# Substitutions at the interface of a minibinder and a bacterial dUTPase

The target was a bacterial deoxyuridine 5'-triphosphate nucleotidohydrolase.

Target sequence: MNVEIVNKSSNPNPSYKTEGSSGLDLRASLINDIIIEPNQRVAIPTGIYLQLPEILEAQVRPRSGLALKDGITVLNTPGTIDSDYRGEISVILINLSNKSFKISNGDRIAQIVIARVEKITWDNIQILQKTERGEGGFGSTGKK

Starting minibinder sequence: GMSALDELREAVRKNGNFVFAAGGASVTVMPELDEEWFTIIFIDKEGNIHRFRLSKEQLLEALREFKERYGDVPDEVFAETLLELFKEKFREER

The predicted pose of the binder on its target:
Amino acid sequence: MNVEIVNKSSNPNPSYKTEGSSGLDLRASLINDIIIEPNQRVAIPTGIYLQLPEILEAQVRPRSGLALKDGITVLNTPGTIDSDYRGEISVILINLSNKSFKISNGDRIAQIVIARVEKITWDNIQILQKTERGEGGFGSTGKK
Amino acid sequence: GMSALDELREAVRKNGNFVFAAGGASVTVMPELDEEWFTIIFIDKEGNIHRFRLSKEQLLEALREFKERYGDVPDEVFAETLLELFKEKFREER
Repeated sequence: MNVEIVNKSSNPNPSYKTEGSSGLDLRASLINDIIIEPNQRVAIPTGIYLQLPEILEAQVRPRSGLALKDGITVLNTPGTIDSDYRGEISVILINLSNKSFKISNGDRIAQIVIARVEKITWDNIQILQKTERGEGGFGSTGKK
Repeated sequence: GMSALDELREAVRKNGNFVFAAGGASVTVMPELDEEWFTIIFIDKEGNIHRFRLSKEQLLEALREFKERYGDVPDEVFAETLLELFKEKFREER
């Protein structure tokens, strides 16, 4: 499926790492390096703008390596990008480690996952149909 | 080399983005594709988010006023000092 993109960064377009990847690497677009201190959050520009079909959203998700190794995650993950959003995609990074973390232009700081969205309308009713689960939650319908 | 303010002014003139983080606060400036407007996001020392949408002209005028009032401030206070000026002059977005 094709998605229209404007890339104002000096970096390549987001790309899949492997054929099996669900996310495209998203890179920082920076004039100068920045430092994120412990517990600091910073909105990092990417230079990427999308025109998504109405049936799609983009989700900004952390890279597992950054989370595990450096304590860097995407604060608002999944960062939803609606199909009518035309602004620059920015990544809200937070440093949950006890060490400063440096970001340079072109660093892969997040990933974008493209997903289909369903839109609904409500049908108000008085009584729900019964199910085996009923009003039970939290795995109440044992699967033995 | 250049001060944070000089880098920001240059980035705005070129319709580029800009990010600066020091002293526990940050500012991110991003052009809109129509090149007339910018989104500006501050995150203050308390973690509160302050968002503004300014025209290029409004932004450049605010940066000129910043230079006139404060000159080049230490990095540790740049983002919060700029935020104080923006709060004085502009209405925050939600």

All structures and effects on binding described here were computed, not measured.

## The second strand and nearby loops

Carrying T28→V, the binder was predicted to bind far more weakly than its parent, the starting design. In the binder's second strand, T28 had packed against target A43 and P45 and hydrogen-bonded to the A43 backbone. Valine has a similar shape but no hydroxyl, and the variant could not be placed reliably on the target, suggesting that this hydrogen bond helped anchor the strand.

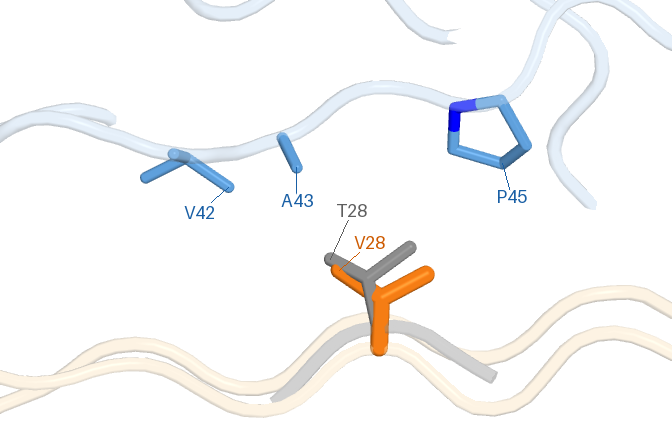
T28→V near target V42, A43 and P45, with the old side chain in gray, the new one in orange and target residues in blue. Dashes in these pictures mark polar contacts in a single prediction; some don't hold up in repeat predictions, and the text doesn't count them.

The P31→L substitution reduced predicted affinity. Farther along the same strand, leucine kept proline's backbone hydrogen bond to target Y49, but a bond between binder E7, in the first helix, and target N32 disappeared. Proline's ring may have held the strand in a useful shape.

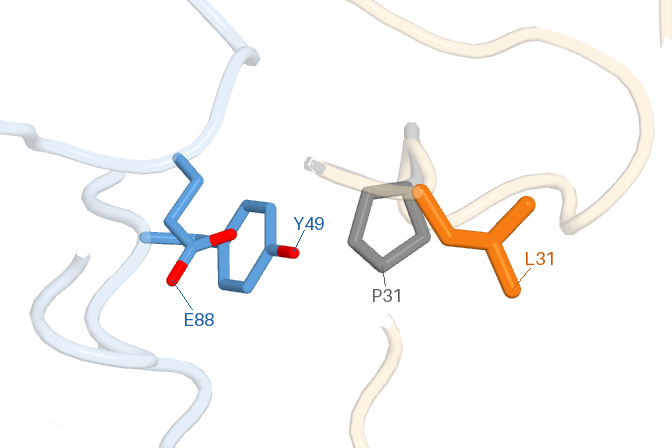
P31→L near target Y49 and E88.

Modelling N17→G suggested poorer binding. From the loop before the binder's first strand, N17 had hydrogen-bonded to target S29 and E88 and rested against P45. Glycine, having no side chain, lost these contacts and only grazed target I31. Binder I43 also lost its packing against target V42.

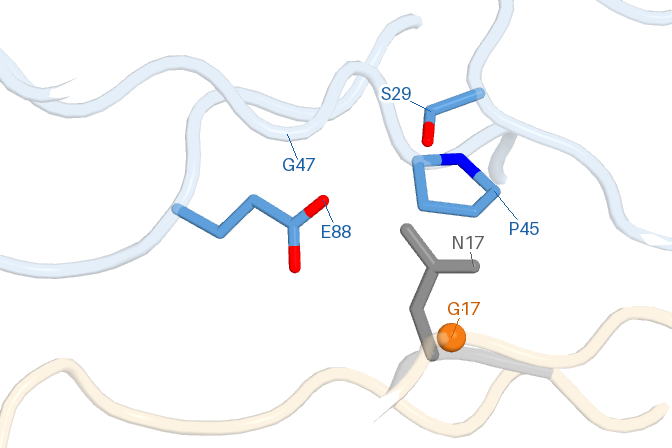
N17→G near target S29, P45 and E88.

For E35→K/I43→A, the computed change in binding was a decrease. Binder E35, in a loop, had formed a salt bridge with target K8; lysine put two positive charges together instead. In the third strand, alanine gave up most of isoleucine's packing against target R41 and V42. Either loss could have outweighed a new hydrogen bond from binder S26 to the target R41 backbone.

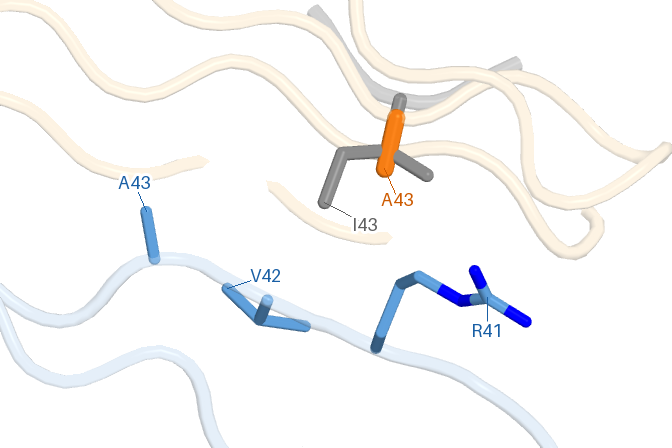
I43→A near target R41, V42 and A43.

## The hydrophobic patch and its borders

V19→M/I43→V was expected to leave the complex about as stable as the parent's. In the binder's first strand, V19 had packed against target L30, I34 and P45, and the longer methionine also reached V42, A43 and I44. Valine at binder position 43, however, scarcely met target R41, and binder A25 and S26 lost contacts with target Q40 and V42, respectively. Gains and losses may have cancelled, and the parent was retained.

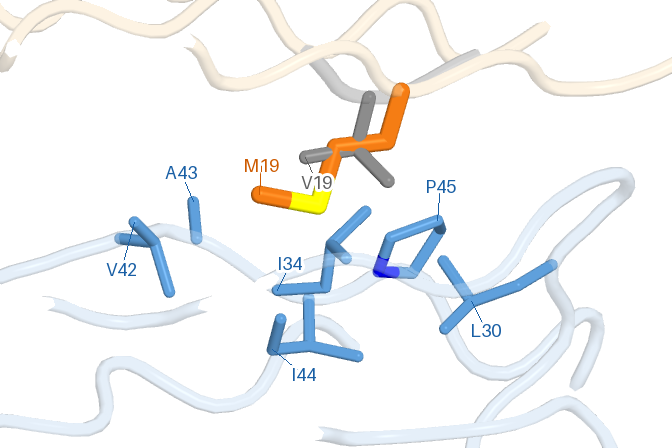
V19→M near target L30, I34, V42, A43, I44 and P45.

With G24→R/E35→D, the binder was impaired in predicted binding. Binder G24, in a loop, had only brushed target Q40, whereas arginine hydrogen-bonded to the target P38 backbone. The shorter aspartate preserved the salt bridge with target K8, but binder E7 lost its bond to target N32. These contacts did not clearly explain the decline.

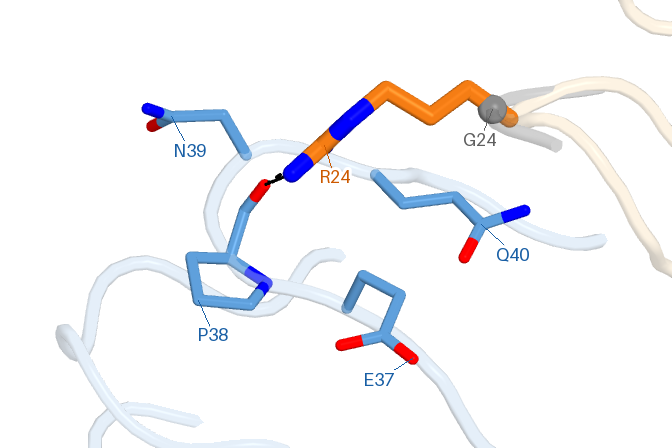
G24→R near target P38 and Q40.

The S26→Q/M30→F pair sharply reduced predicted affinity, and no dependable bound arrangement emerged. In the binder's second strand, S26 had lain against target V42, and M30 against P45, E88 and S90. A longer glutamine or a rigid aromatic ring might have crowded these surfaces, though the two effects could not be separated.

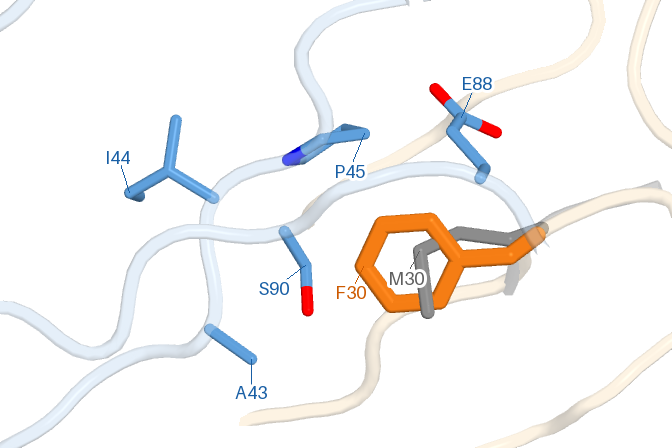
M30→F, laid onto the parent's pose, near target P45, E88 and S90.

## The loop before the first strand

Calculations on N17→D/F20→L suggested better binding, and this variant became the parent. Aspartate kept a hydrogen bond to target S29 and the packing against P45, but lost the bonds to the S29 backbone and to E88, whose like charge now lay close by. Binder position 20, in the first strand, made no lasting target contact with either side chain, although its neighbor A21 began packing against target V42. The contacts left the gain largely unexplained.

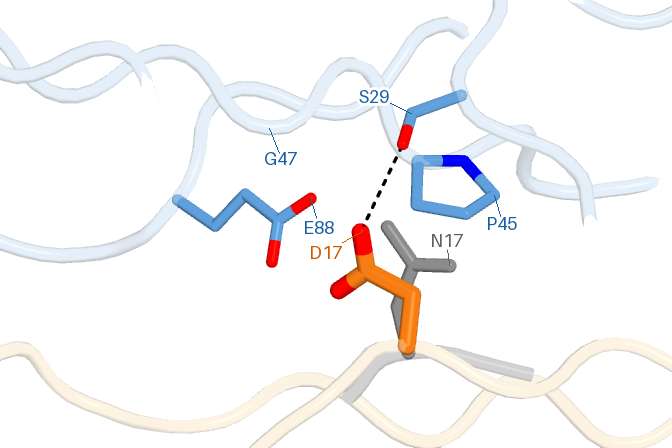
N17→D near target S29, P45 and E88.

For N15→A, the predicted change was an increase in affinity, and the substitution was carried forward. Both side chains at this binder loop position made only glancing contact with target K8. The benefit may therefore have come from the loop's own conformation.

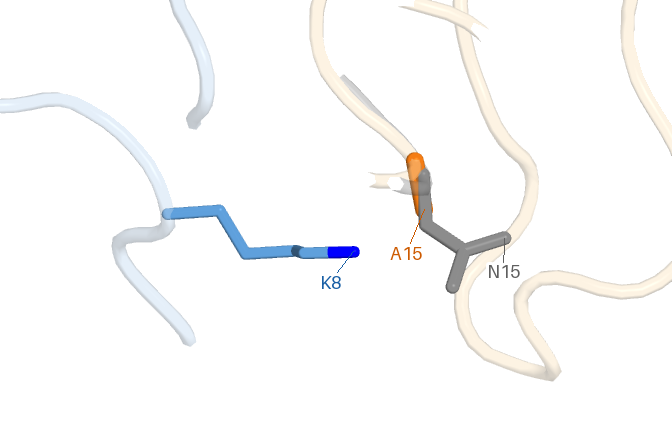
N15→A near target K8.

D17→N/L33→I was expected to weaken the complex. Asparagine removed the like-charge pairing with target E88 and recovered the bond to the S29 backbone. In the loop after the binder's second strand, isoleucine kept leucine's packing against target V6 and Y49 and added packing and a backbone hydrogen bond with K8. These apparently favorable contacts did not account for the result, and the parent stood.

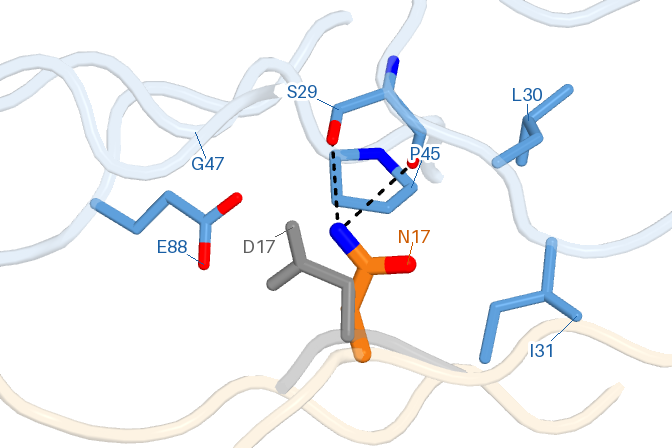
D17→N near target S29, P45 and E88.

## The two flanks of the interface

Carrying L33→I/I49→T, the binder improved in predicted binding and became the new parent. Binder I33 packed against target V6 and Y49, as leucine had. In the binder's fourth strand, I49 had hardly reached target R41, whereas threonine hydrogen-bonded to it, a hydroxyl being a suitable partner for arginine. That bond plausibly contributed, although it was not tested alone. Binder A21 and I43 both lost their packing against target V42.

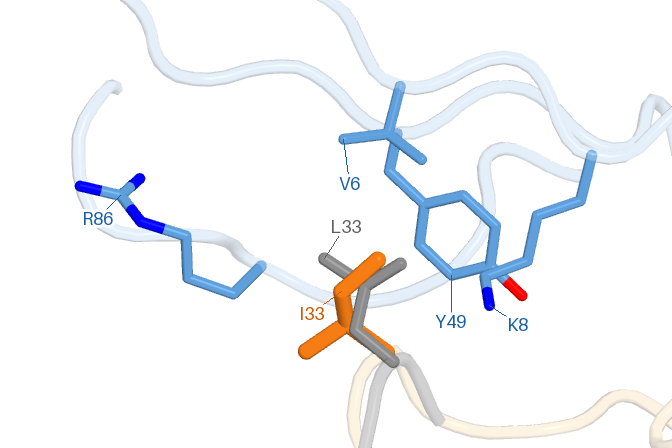
L33→I near target V6, K8 and Y49.

The A21→V/E32→P pair greatly reduced computed affinity and left the binder's placement uncertain. Binder A21, in the first strand, had lightly touched target I35, Q40 and V42, and binder E32, in the second, had skimmed target Y49. Valine may have been too bulky, or proline, which lacks a backbone amide hydrogen, may have disrupted its strand.

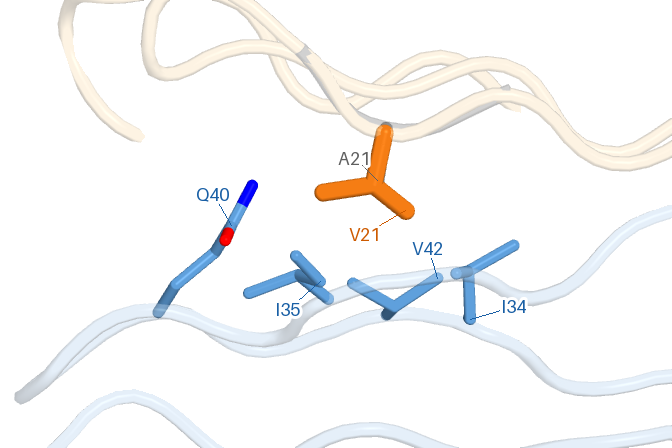
A21→V, laid onto the parent's pose, near target I35, Q40 and V42.

Modelling A25→G/P31→F suggested much poorer binding, with no trustworthy model of the complex. Binder A25 had made slight contact with target Q40, and P31 had supplied the backbone bond to target Y49. Adding a flexible glycine and removing proline's constraint could have loosened the second strand at both ends.

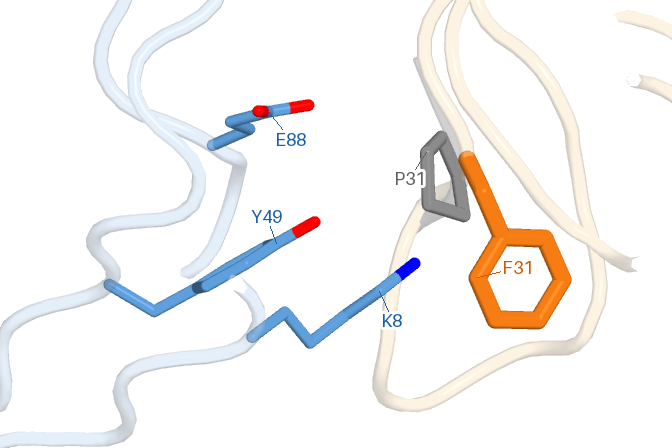
P31→F near target K8, Y49 and E88.

For G24→A/I43→D, the computed change in binding was a large decrease, and the variant had no reliable pose. Binder I43 had packed against target R41. Aspartate offered a complementary charge but much less nonpolar surface. Alanine at binder position 24, beside target Q40, may also have strained a loop that needed glycine's flexibility.

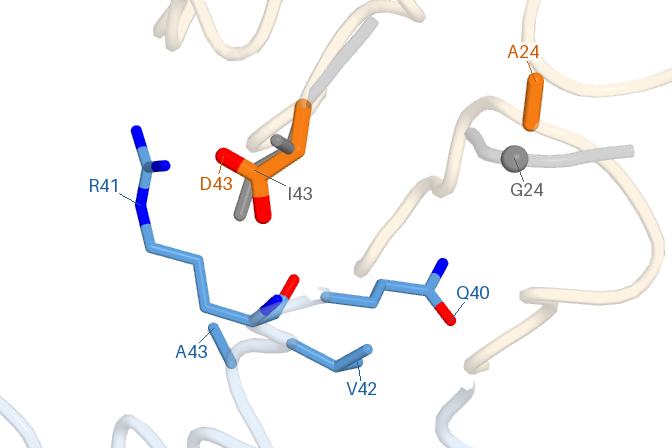
G24→A/I43→D, laid onto the parent's pose, near target Q40, R41, V42 and A43.

E7→H/I43→W was expected to weaken the complex greatly. Histidine lost glutamate's hydrogen bond to target N32. Tryptophan spread across target R41, V42, A43 and I92, and binder A25 gained a backbone bond to target Q40, but binder T49 lost its bond to target R41. The wider packing apparently did not compensate for what was lost.

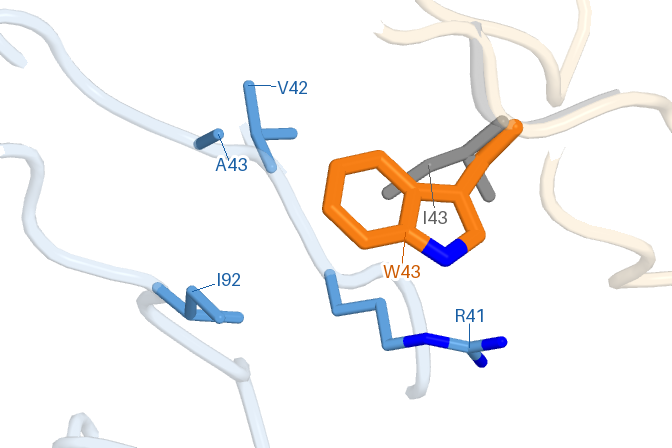
I43→W near target R41, V42, A43 and I92.

With A25→V/P31→A, predicted binding was severely impaired. Valine, like the alanine before it, scarcely met target Q40, and binder A31 kept the backbone bond to target Y49, while binder D17 lost its bond to target S29. The result again fitted a structural role for proline, although valine could have shared the responsibility.

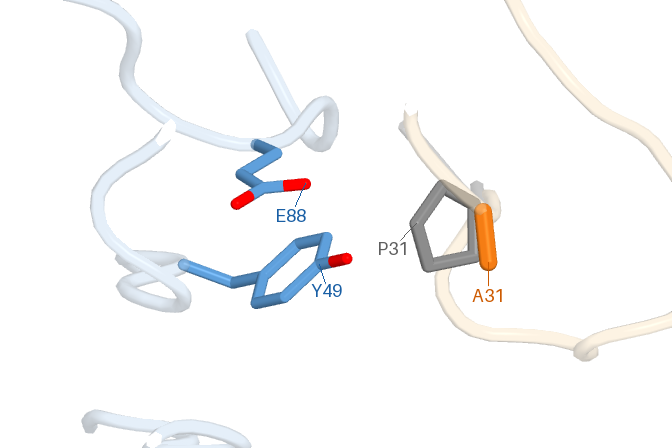
P31→A near target Y49 and E88.

The D17→N/E35→P pair markedly reduced predicted affinity. Asparagine restored hydrogen bonds to target E88 and the S29 backbone. Proline, however, lost glutamate's salt bridge and most of its packing with target K8, and may have distorted the binder's loop. Neither substitution was kept.

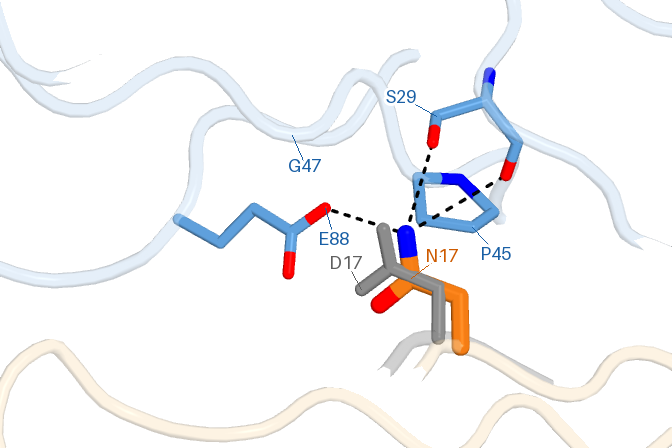
D17→N near target S29, P45 and E88.

## What the target wanted from a binder

The best design carried N15→A/N17→D/F20→L/L33→I/I49→T. It was predicted to bind far better than the starting design, with a confidently modelled interface.

Final sequence: GMSALDELREAVRKAGDFVLAAGGASVTVMPEIDEEWFTIIFIDKEGNTHRFRLSKEQLLEALREFKERYGDVPDEVFAETLLELFKEKFREER

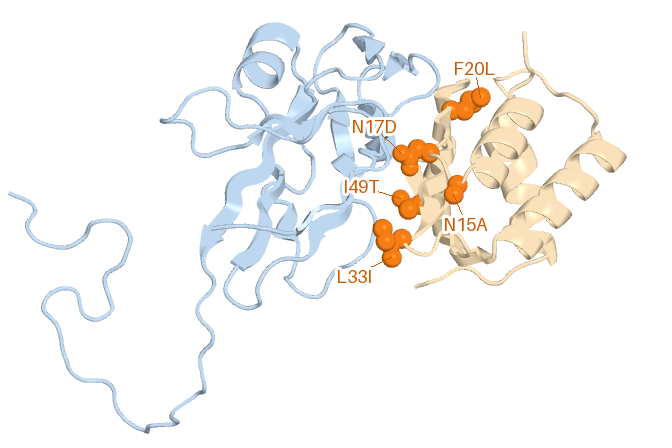
The final complex, with the target in pale blue, the binder in pale orange and side chains that differ from the start as orange spheres.

At the center, the predictions favored binder T28, whose hydroxyl could bond to the target A43 backbone, with nonpolar V19 and M30 beside it on target P45 and a small S26 against target V42. Binder position 17 needed a polar side chain that could reach target S29. Aspartate appeared preferable despite nearby target E88, although it was never compared with asparagine in isolation. Alanine was favored over asparagine at binder position 15.

On one flank, the predictions favored binder P31 against target Y49, an aliphatic residue at position 33 against target V6 and Y49, and glutamate at position 35 facing target K8. On the other, target R41 was met by packing from binder I43, a backbone bond from G47 and a hydrogen bond from T49. Binder E7 added a bond to target N32.

The clearest changes to avoid, each predicted to weaken binding on its own, were valine at binder position 28, leucine at 31 and glycine at 17. Paired substitutions argued less directly against altering G24, enlarging S26 and M30, putting proline at 32, changing E35, or placing alanine, aspartate or tryptophan at 43. Additional contacts alone were a poor guide to predicted affinity.